Researcher: The target is the ATP synthase epsilon chain from Desulfurobacteriaceae: MAGKGIPAEMKLQLASATGKHYELTVKEVYVETDDGDLGVLPGHQPEFYRISAGFVSCRTADGEEVRKLVYNGFVQVEPDVVRIGVQEIYEPGEVDVEAVEREVAELKELLTSLGEEEEARRAEVEAEIARKEKLIRKAR

The starting minibinder is: NEEIFKEIIKAILKFILELIKKAEKKAEKSDDDDDDSEEEIKELLAEIKQFLKILEHFLKYIKKKNQ

Co-folded model of the target and the binder:
């Protein structure tokens, strides 16, 4: 069998739409996705999943553990890189849960003001509520 | 200006295009009475819309940064 070498390391590329970005050389990545929890080692087959809210953890090539909470995006897995693009990235404990709870309350109020004929808009608001509620659960 | 943001945008665009192709293939093969195909196409379109919103977030950031 030709080409038996699996890379010892891969890259994690993580970026938020608010401008935060990280590029790390890593031995492994753990990602919580909407389709289940994913453990990635170098050589992993290609995959693509949605992330409503979840933890991204990795171990760097020199053994350091890194953990972030991410909100609203995706993960792309390739054999040599994991790319995560999200609306926002939080350090553990950084989420202002009370502020997110207020945002959820405002969205629920907005939802009650939308008519049944606004089906698409209602679905968008419901999806945002669900994502924010998941963020609250992960942040606690 | 940073290469990571370009790679992120390329990744989500590639996936959106794959979803569009999947929806087109379903539409070509279904007849008008196939309720399962119609529902699956609606689900694909909803998924495409959600990823387009994520893409929009990144494009707004890039536009703001370049001002």
């Amino acid at each position: 069998m030709a080409g038996k070498g699996i890379p010892a390391e891969m890259k994690l590329q993580l970026a938020s739409a608010t401008g935060k970005h990280y590029e790390l050389t890593v031995k492994e990545v753990y990602v919580e996705t909407d389709d289940g929890d994913l453990g990635v080692l170098p050589g992993h087959q290609p995959e693509f999943y949605r992330i409503s809210a979840g933890f991204v953890s990795c171990r760097t090539a020199d053994g350091e553990e890194v953990r972030k909470l991410v909100y609203n995006g995706f993960v792309q897995v390739e054999p040599d890189v994991v790319r995560i693009g999200v609306q926002e990235i939080y350090e553990p404990g950084e989420v202002d849960v009370e502020a997110v709870e207020r945002e959820v309350a405002e969205l629920k109020e907005l939802l009650t003001s939308l008519g049944e004929e606004e089906e698409a808009r209602r679905a968008e608001v419901e999806a945002e509520i669900a994502r924010k509620e998941k963020l609250i659960r992960k942040a606690r | 200006n940073e290469e990571i943001f370009k790679e992120i945008i390329k990744a989500i665009l590639k996936f959106i295009l794959e979803l569009i192709k999947k929806a087109e293939k379903k539409a070509e093969k279904s007849d008008d009475d196939d309720d399962d195909s119609e529902e699956e196409i609606k689900e694909l379109l909803a998924e495409i819309k959600q990823f387009l919103k994520i893409l929009e977030h990144f494009l707004k950031y890039i536009k703001k940064k370049n001002q």

Modeller: All structures and changes in binding here are predicted, not measured.

Researcher: Binder Glu2, in a loop, has no lasting target contact, while Ile54 in helix 2 rests on target Gly73. Is Glu2 to Gln with Ile54 to Met harmful or helpful?

Modeller: Neither; the prediction is roughly neutral, so the starting design remains the baseline. Gln2 stays free, and Met54 extends to target Phe74 without evident benefit.

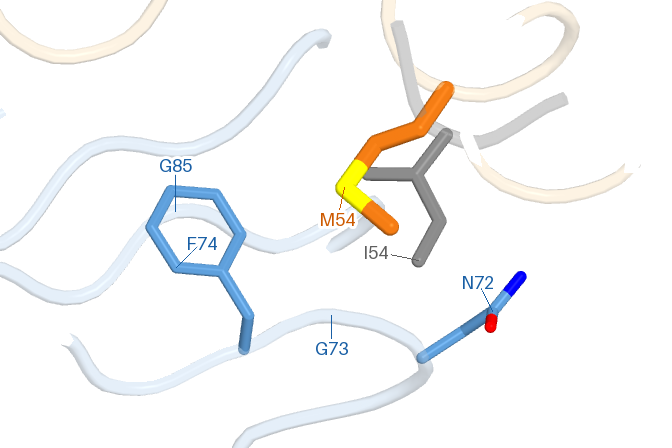
Ile54 to Met near target Gly73 and Phe74, with the old side chain gray, the new one orange and target residues blue. Dashes in these pictures mark polar contacts in a single prediction; the description keeps to bonds found in a majority of the models.

Researcher: In binder helix 1, Phe5 touches target Ala15, Gly19 and His21, and Ala11 touches target Phe74 and Gln76. How does Phe5 to Tyr with Ala11 to Pro rank against the baseline?

Modeller: The baseline is predicted to bind far more strongly. Tyr5 hydrogen-bonds to the target backbone at Ser16 and Lys20, and Pro11 keeps alanine's partners. Proline may disrupt the helix, though this pair cannot isolate the cause.

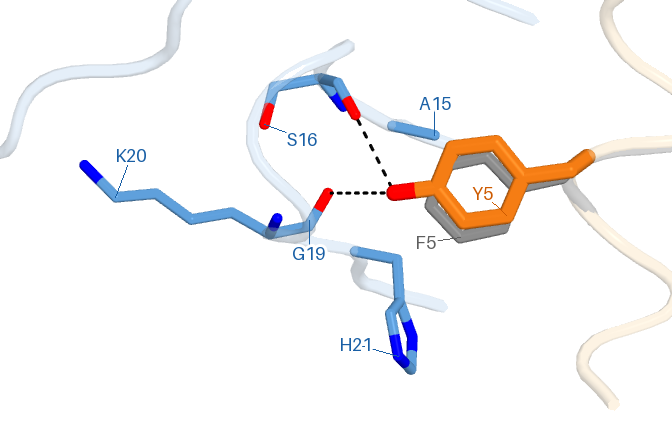
Phe5 to Tyr beside target Ala15, Ser16, Lys20 and His21.

Researcher: Binder Gln50, in helix 2, hydrogen-bonds to target Arg50. Does Gln50 to Ala loosen the hold?

Modeller: No, the modelled hold is about the same. Alanine only grazes that arginine, suggesting the hydrogen bond contributes little.

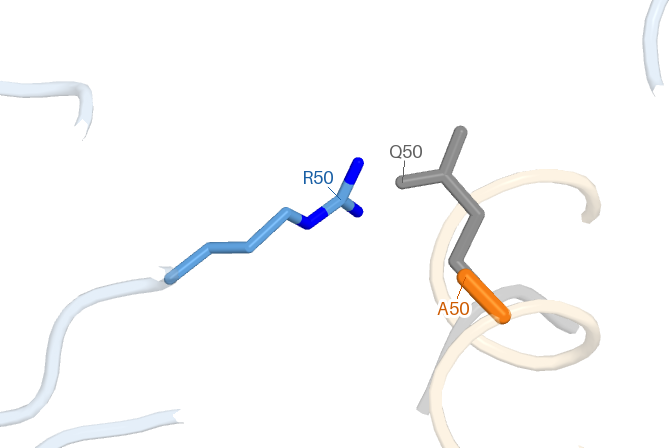
Gln50 to Ala beside target Arg50.

Researcher: Binder Ile4, in helix 1, meets target Gln13, His21 and Glu23. What is the expected effect of Ile4 to Leu, together with Glu2 to Asp in the free loop?

Modeller: Essentially none is expected. Asp2 stays unengaged, and Leu4 trades target Glu23 for Ala15, apparently an even exchange between similar hydrophobic side chains.

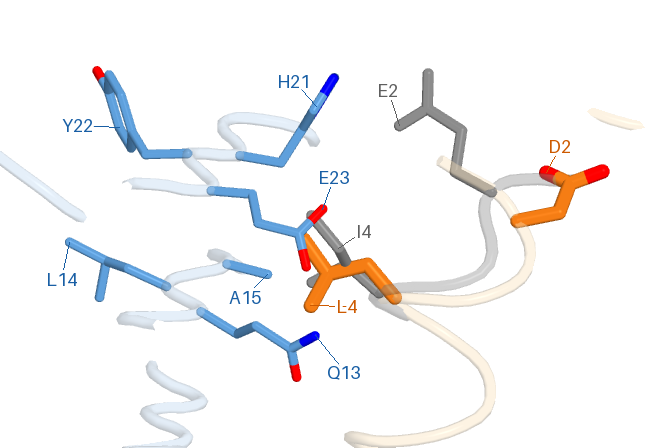
Ile4 to Leu and Glu2 to Asp, with target Gln13, Ala15, His21 and Glu23.

Researcher: How does Gln50 to Val, replacing the binder's hydrogen-bond partner for target Arg50, stack up?

Modeller: Roughly level in predicted binding. Valine lies against the arginine, so a polar side chain seems optional here.

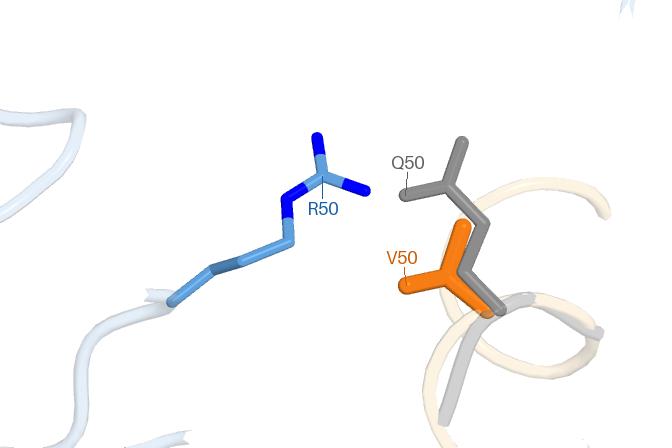
Gln50 to Val beside target Arg50.

Researcher: Binder Phe58, in helix 2, nestles against target Ala15, Ser16, Ala17, Gly85 and Val86. Claim: Phe58 to Asn makes a better binder. Agree or disagree?

Modeller: Disagree; predicted binding is far worse. The variant cannot be placed reliably, so its contacts are unknown. A small polar amide probably cannot replace a ring covering these small, mostly nonpolar residues.

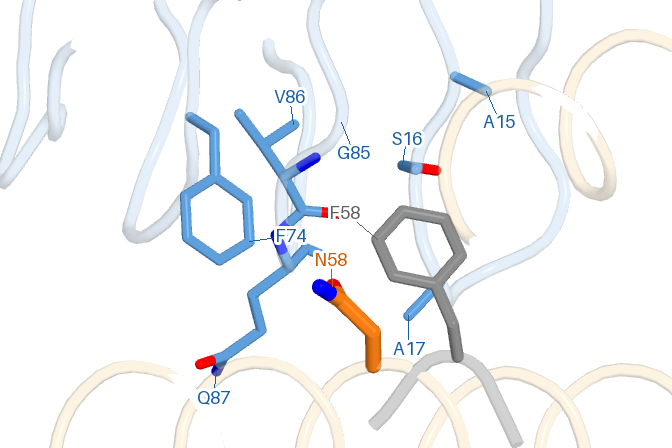
Phe58 to Asn, with target Ala15, Ser16, Ala17, Gly85 and Val86.

Researcher: Binder Ile12, in helix 1, touches target Phe74, and Tyr61, in helix 2, covers target Ala17, Thr18 and Gly19. Does Ile12 to Val with Tyr61 to Trp help or harm?

Modeller: It harms predicted binding. Both keep their partners, and Trp61 adds a hydrogen bond to the backbone of target Thr18. The contacts explain neither the loss nor which substitution causes it.

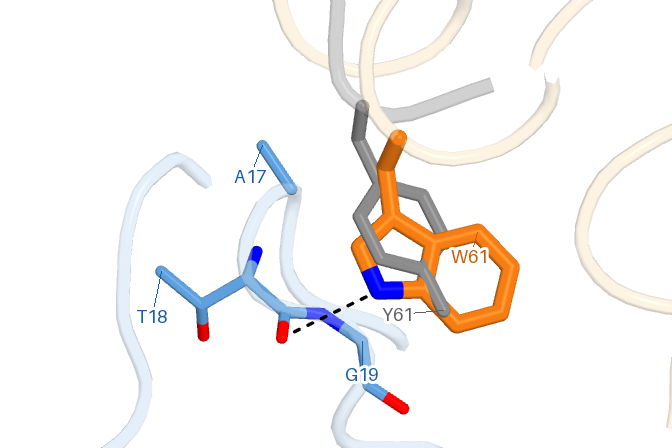
Tyr61 to Trp beside target Ala17, Thr18 and Gly19.

Researcher: Binder Ile8, in helix 1, sits against target Phe74 and Gly85. Which binds more strongly, Ile8 to Tyr or the baseline?

Modeller: The baseline, by a large predicted margin. Tyr8 spreads across the target's strands, hydrogen-bonding to His21 and the Leu14 backbone. However, binder Phe5 loses target His21, and binder Glu7 loses its salt bridge to target Arg83. The bulky ring likely displaces its neighbours.

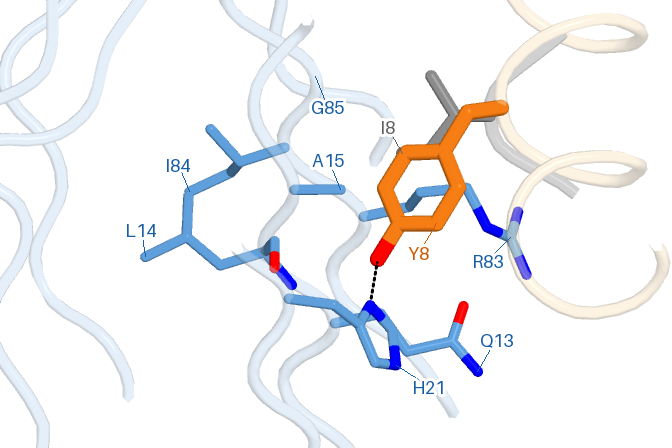
Ile8 to Tyr among target Leu14, His21, Arg83 and Gly85.

Researcher: Does Phe58 to Met, replacing the binder's ring over target Ala15 to Ala17, Gly85 and Val86, reduce the hold?

Modeller: Yes, the computed hold is reduced. Methionine loses target Ala15 and Val86, suggesting that a flexible hydrophobic chain covers this patch less well than a flat ring.

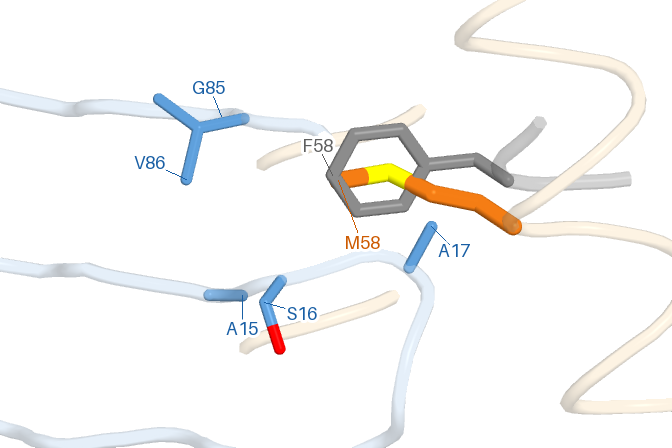
Phe58 to Met, with target Ala15, Ser16, Ala17, Gly85 and Val86.

Researcher: What should I expect from Ile12 to Thr, where the binder touches target Phe74?

Modeller: Little change in predicted binding. Threonine keeps that contact, while binder Ile8 shifts from target Phe74 to Ala15. Position 12 seems to tolerate a smaller, more polar residue.

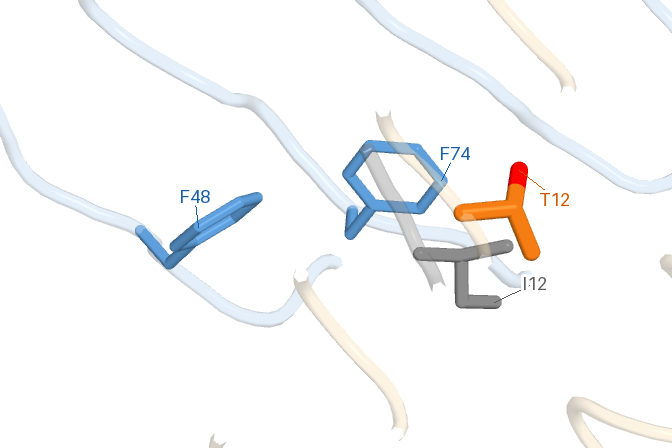
Ile12 to Thr near target Phe48 and Phe74.

Researcher: Binder Phe5 touches target Ala15, Gly19 and His21, while Ala46 in helix 2 has no regular partner. How does Phe5 to Tyr with Ala46 to Leu compare with the baseline?

Modeller: It is ahead in predicted binding and becomes the baseline. Tyr5 again hydrogen-bonds to the backbone of target Ser16 and Lys20, and Leu46 reaches Ala123 and Glu124 on a target helix. Either or both could supply the gain. Tyrosine's presence here also points to proline as the earlier problem.

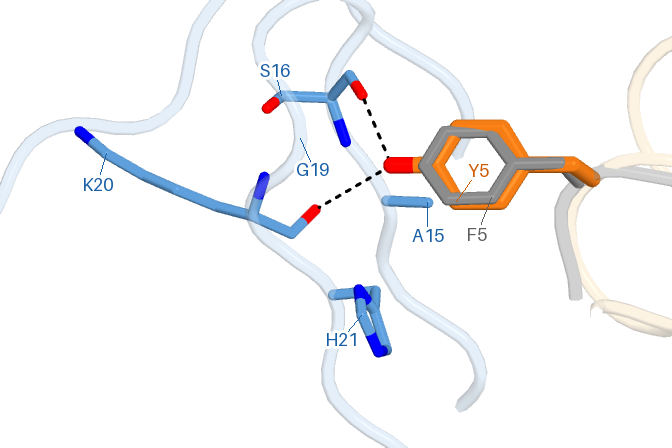
Phe5 to Tyr, with target Ala15, Ser16, Lys20 and His21.

Researcher: Binder Leu46 now meets target Ala123 and Glu124, and Phe58 still covers the patch around target Ala15 and Gly85. Claim: Leu46 to Phe with Phe58 to Trp binds better. Agree or disagree?

Modeller: Disagree; it is predicted to bind worse. Phe46 adds target Ala127, and Trp58 hydrogen-bonds to the backbone of target Val86. But binder Tyr5 loses its bond to target Ser16, and binder Lys42 its salt bridge to target Glu119. Either larger ring might shift the binder.

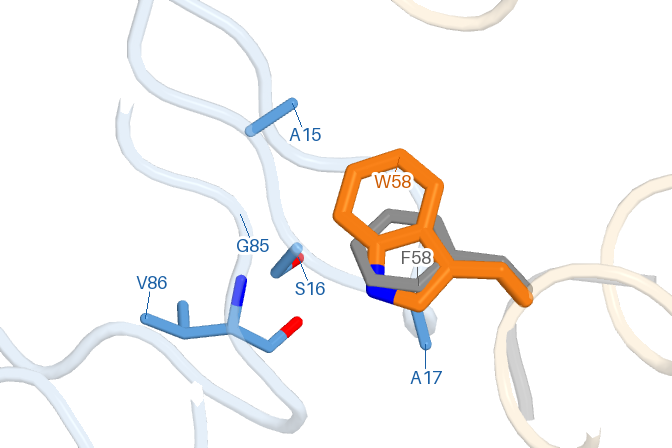
Phe58 to Trp near target Ala15, Ser16, Gly85 and Val86.

Researcher: Binder His57, in helix 2, leans on target Gln87. Is His57 to Glu harmful or helpful?

Modeller: Neither, by prediction. Glu57 merely brushes target Ala17, so the histidine's contact appears dispensable.

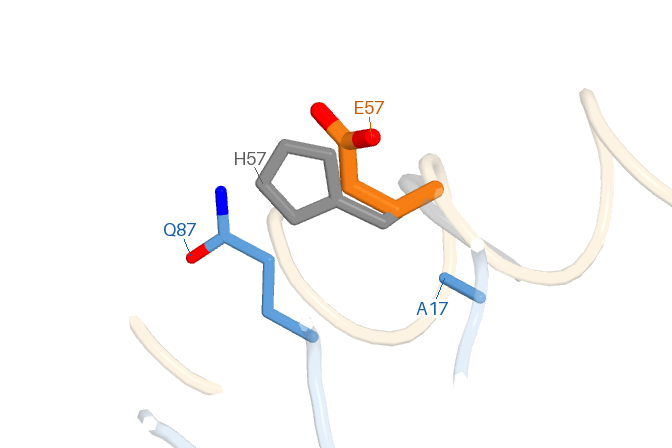
His57 to Glu, with target Ala17 and Gln87.

Researcher: Binder Phe51, in helix 2, contacts target Phe48, Arg50 and Phe74. Rank Phe51 to Leu against the baseline.

Modeller: The variant is predicted to be stronger and becomes the baseline. Leu51 keeps only target Arg50, but binder Ala11 gains target Gln76, and binder Lys14 gains target Phe48. A smaller side chain may let helix 1 settle more favorably.

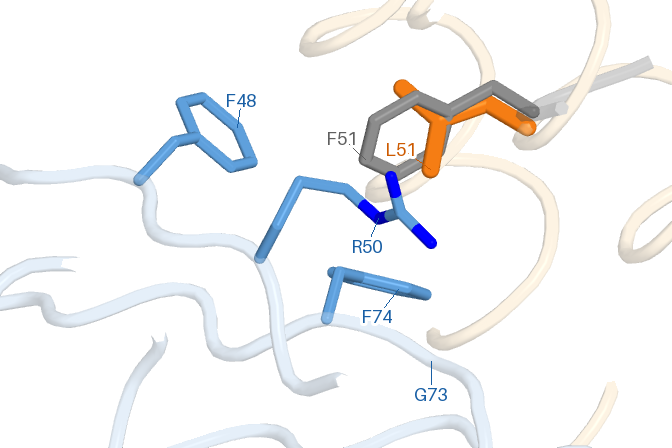
Phe51 to Leu near target Phe48, Arg50 and Phe74.

Researcher: Does Leu51 to Tyr, at that contact with target Arg50, weaken the binder's hold?

Modeller: Yes, the modelled hold weakens. Tyr51 reaches target Phe48, but binder Lys14 loses that residue, and binder Phe15 loses target Tyr49 and Arg50. Again, a ring here seems to obstruct helix 1.

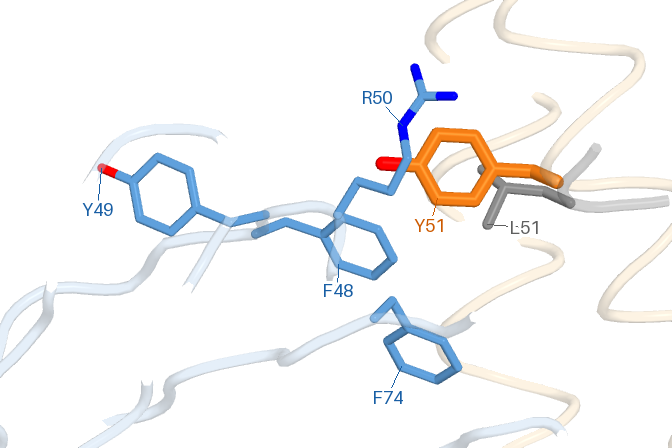
Leu51 to Tyr near target Phe48, Tyr49 and Arg50.

Researcher: What is the expected effect of Phe58 to Gln, where the binder covers target Ala15 to Ala17, Gly85 and Val86?

Modeller: It is expected to diminish binding. Gln58 touches target Ala17 and hydrogen-bonds to the backbone of target Val86, which apparently cannot make up for the ring's broad coverage.

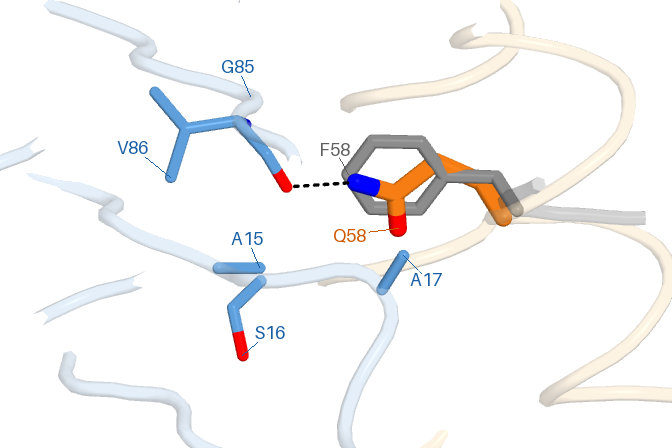
Phe58 to Gln, with target Ala15, Ala17, Gly85 and Val86.

Researcher: Binder Glu47, in helix 2, lies against target Arg50. How does Glu47 to Arg stack up?

Modeller: Roughly level in predicted binding, so the baseline stays. Arg47 makes no persistent target contact, suggesting that the glutamate adds little and that arginine can avoid the like charge.

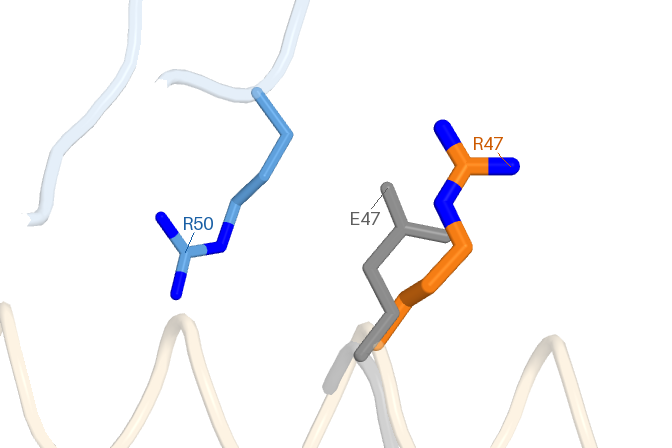
Glu47 to Arg, with target Arg50.

Researcher: Which design is best overall?

Modeller: The one carrying Phe5 to Tyr, Ala46 to Leu and Phe51 to Leu. It is predicted to bind far better than the start, with a confidently modelled interface. Its sequence is: NEEIYKEIIKAILKFILELIKKAEKKAEKSDDDDDDSEEEIKELLLEIKQLLKILEHFLKYIKKKNQ

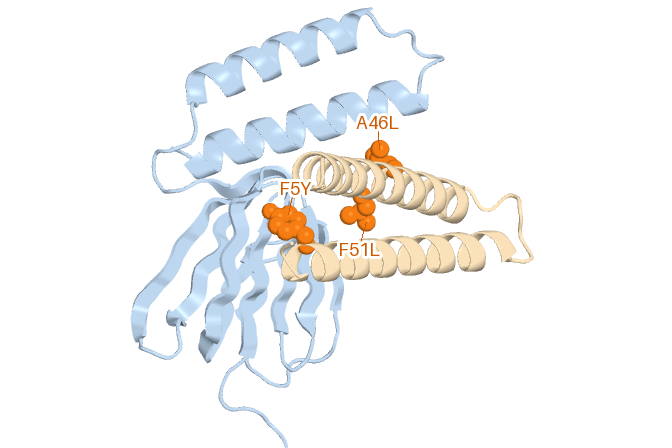
The final complex, with the target pale blue, the binder pale orange and side chains that differ from the start as orange spheres.

Researcher: What does this target want from a binder?

Modeller: The predictions favor hydrophobic side chains sized to fit the target's strands. On the binder, that means phenylalanine at 58 over the patch of small residues, a compact isoleucine at 8, and leucine rather than a ring at 51. They also favor, as a pair, tyrosine at 5 bonding to the target backbone and leucine at 46 reaching the target helix. Binder positions 2, 4, 47, 50, 54 and 57 tolerate the substitutions tried, and 12 accepts threonine.

The predictions argue against polar or flexible replacements at 58 and tyrosine at 8 or 51. Proline in helix 1 and larger rings at 46, 58 or 61 are suspect, though each appears only alongside another substitution. A new hydrogen bond does not ensure better predicted binding, especially when it costs existing contacts.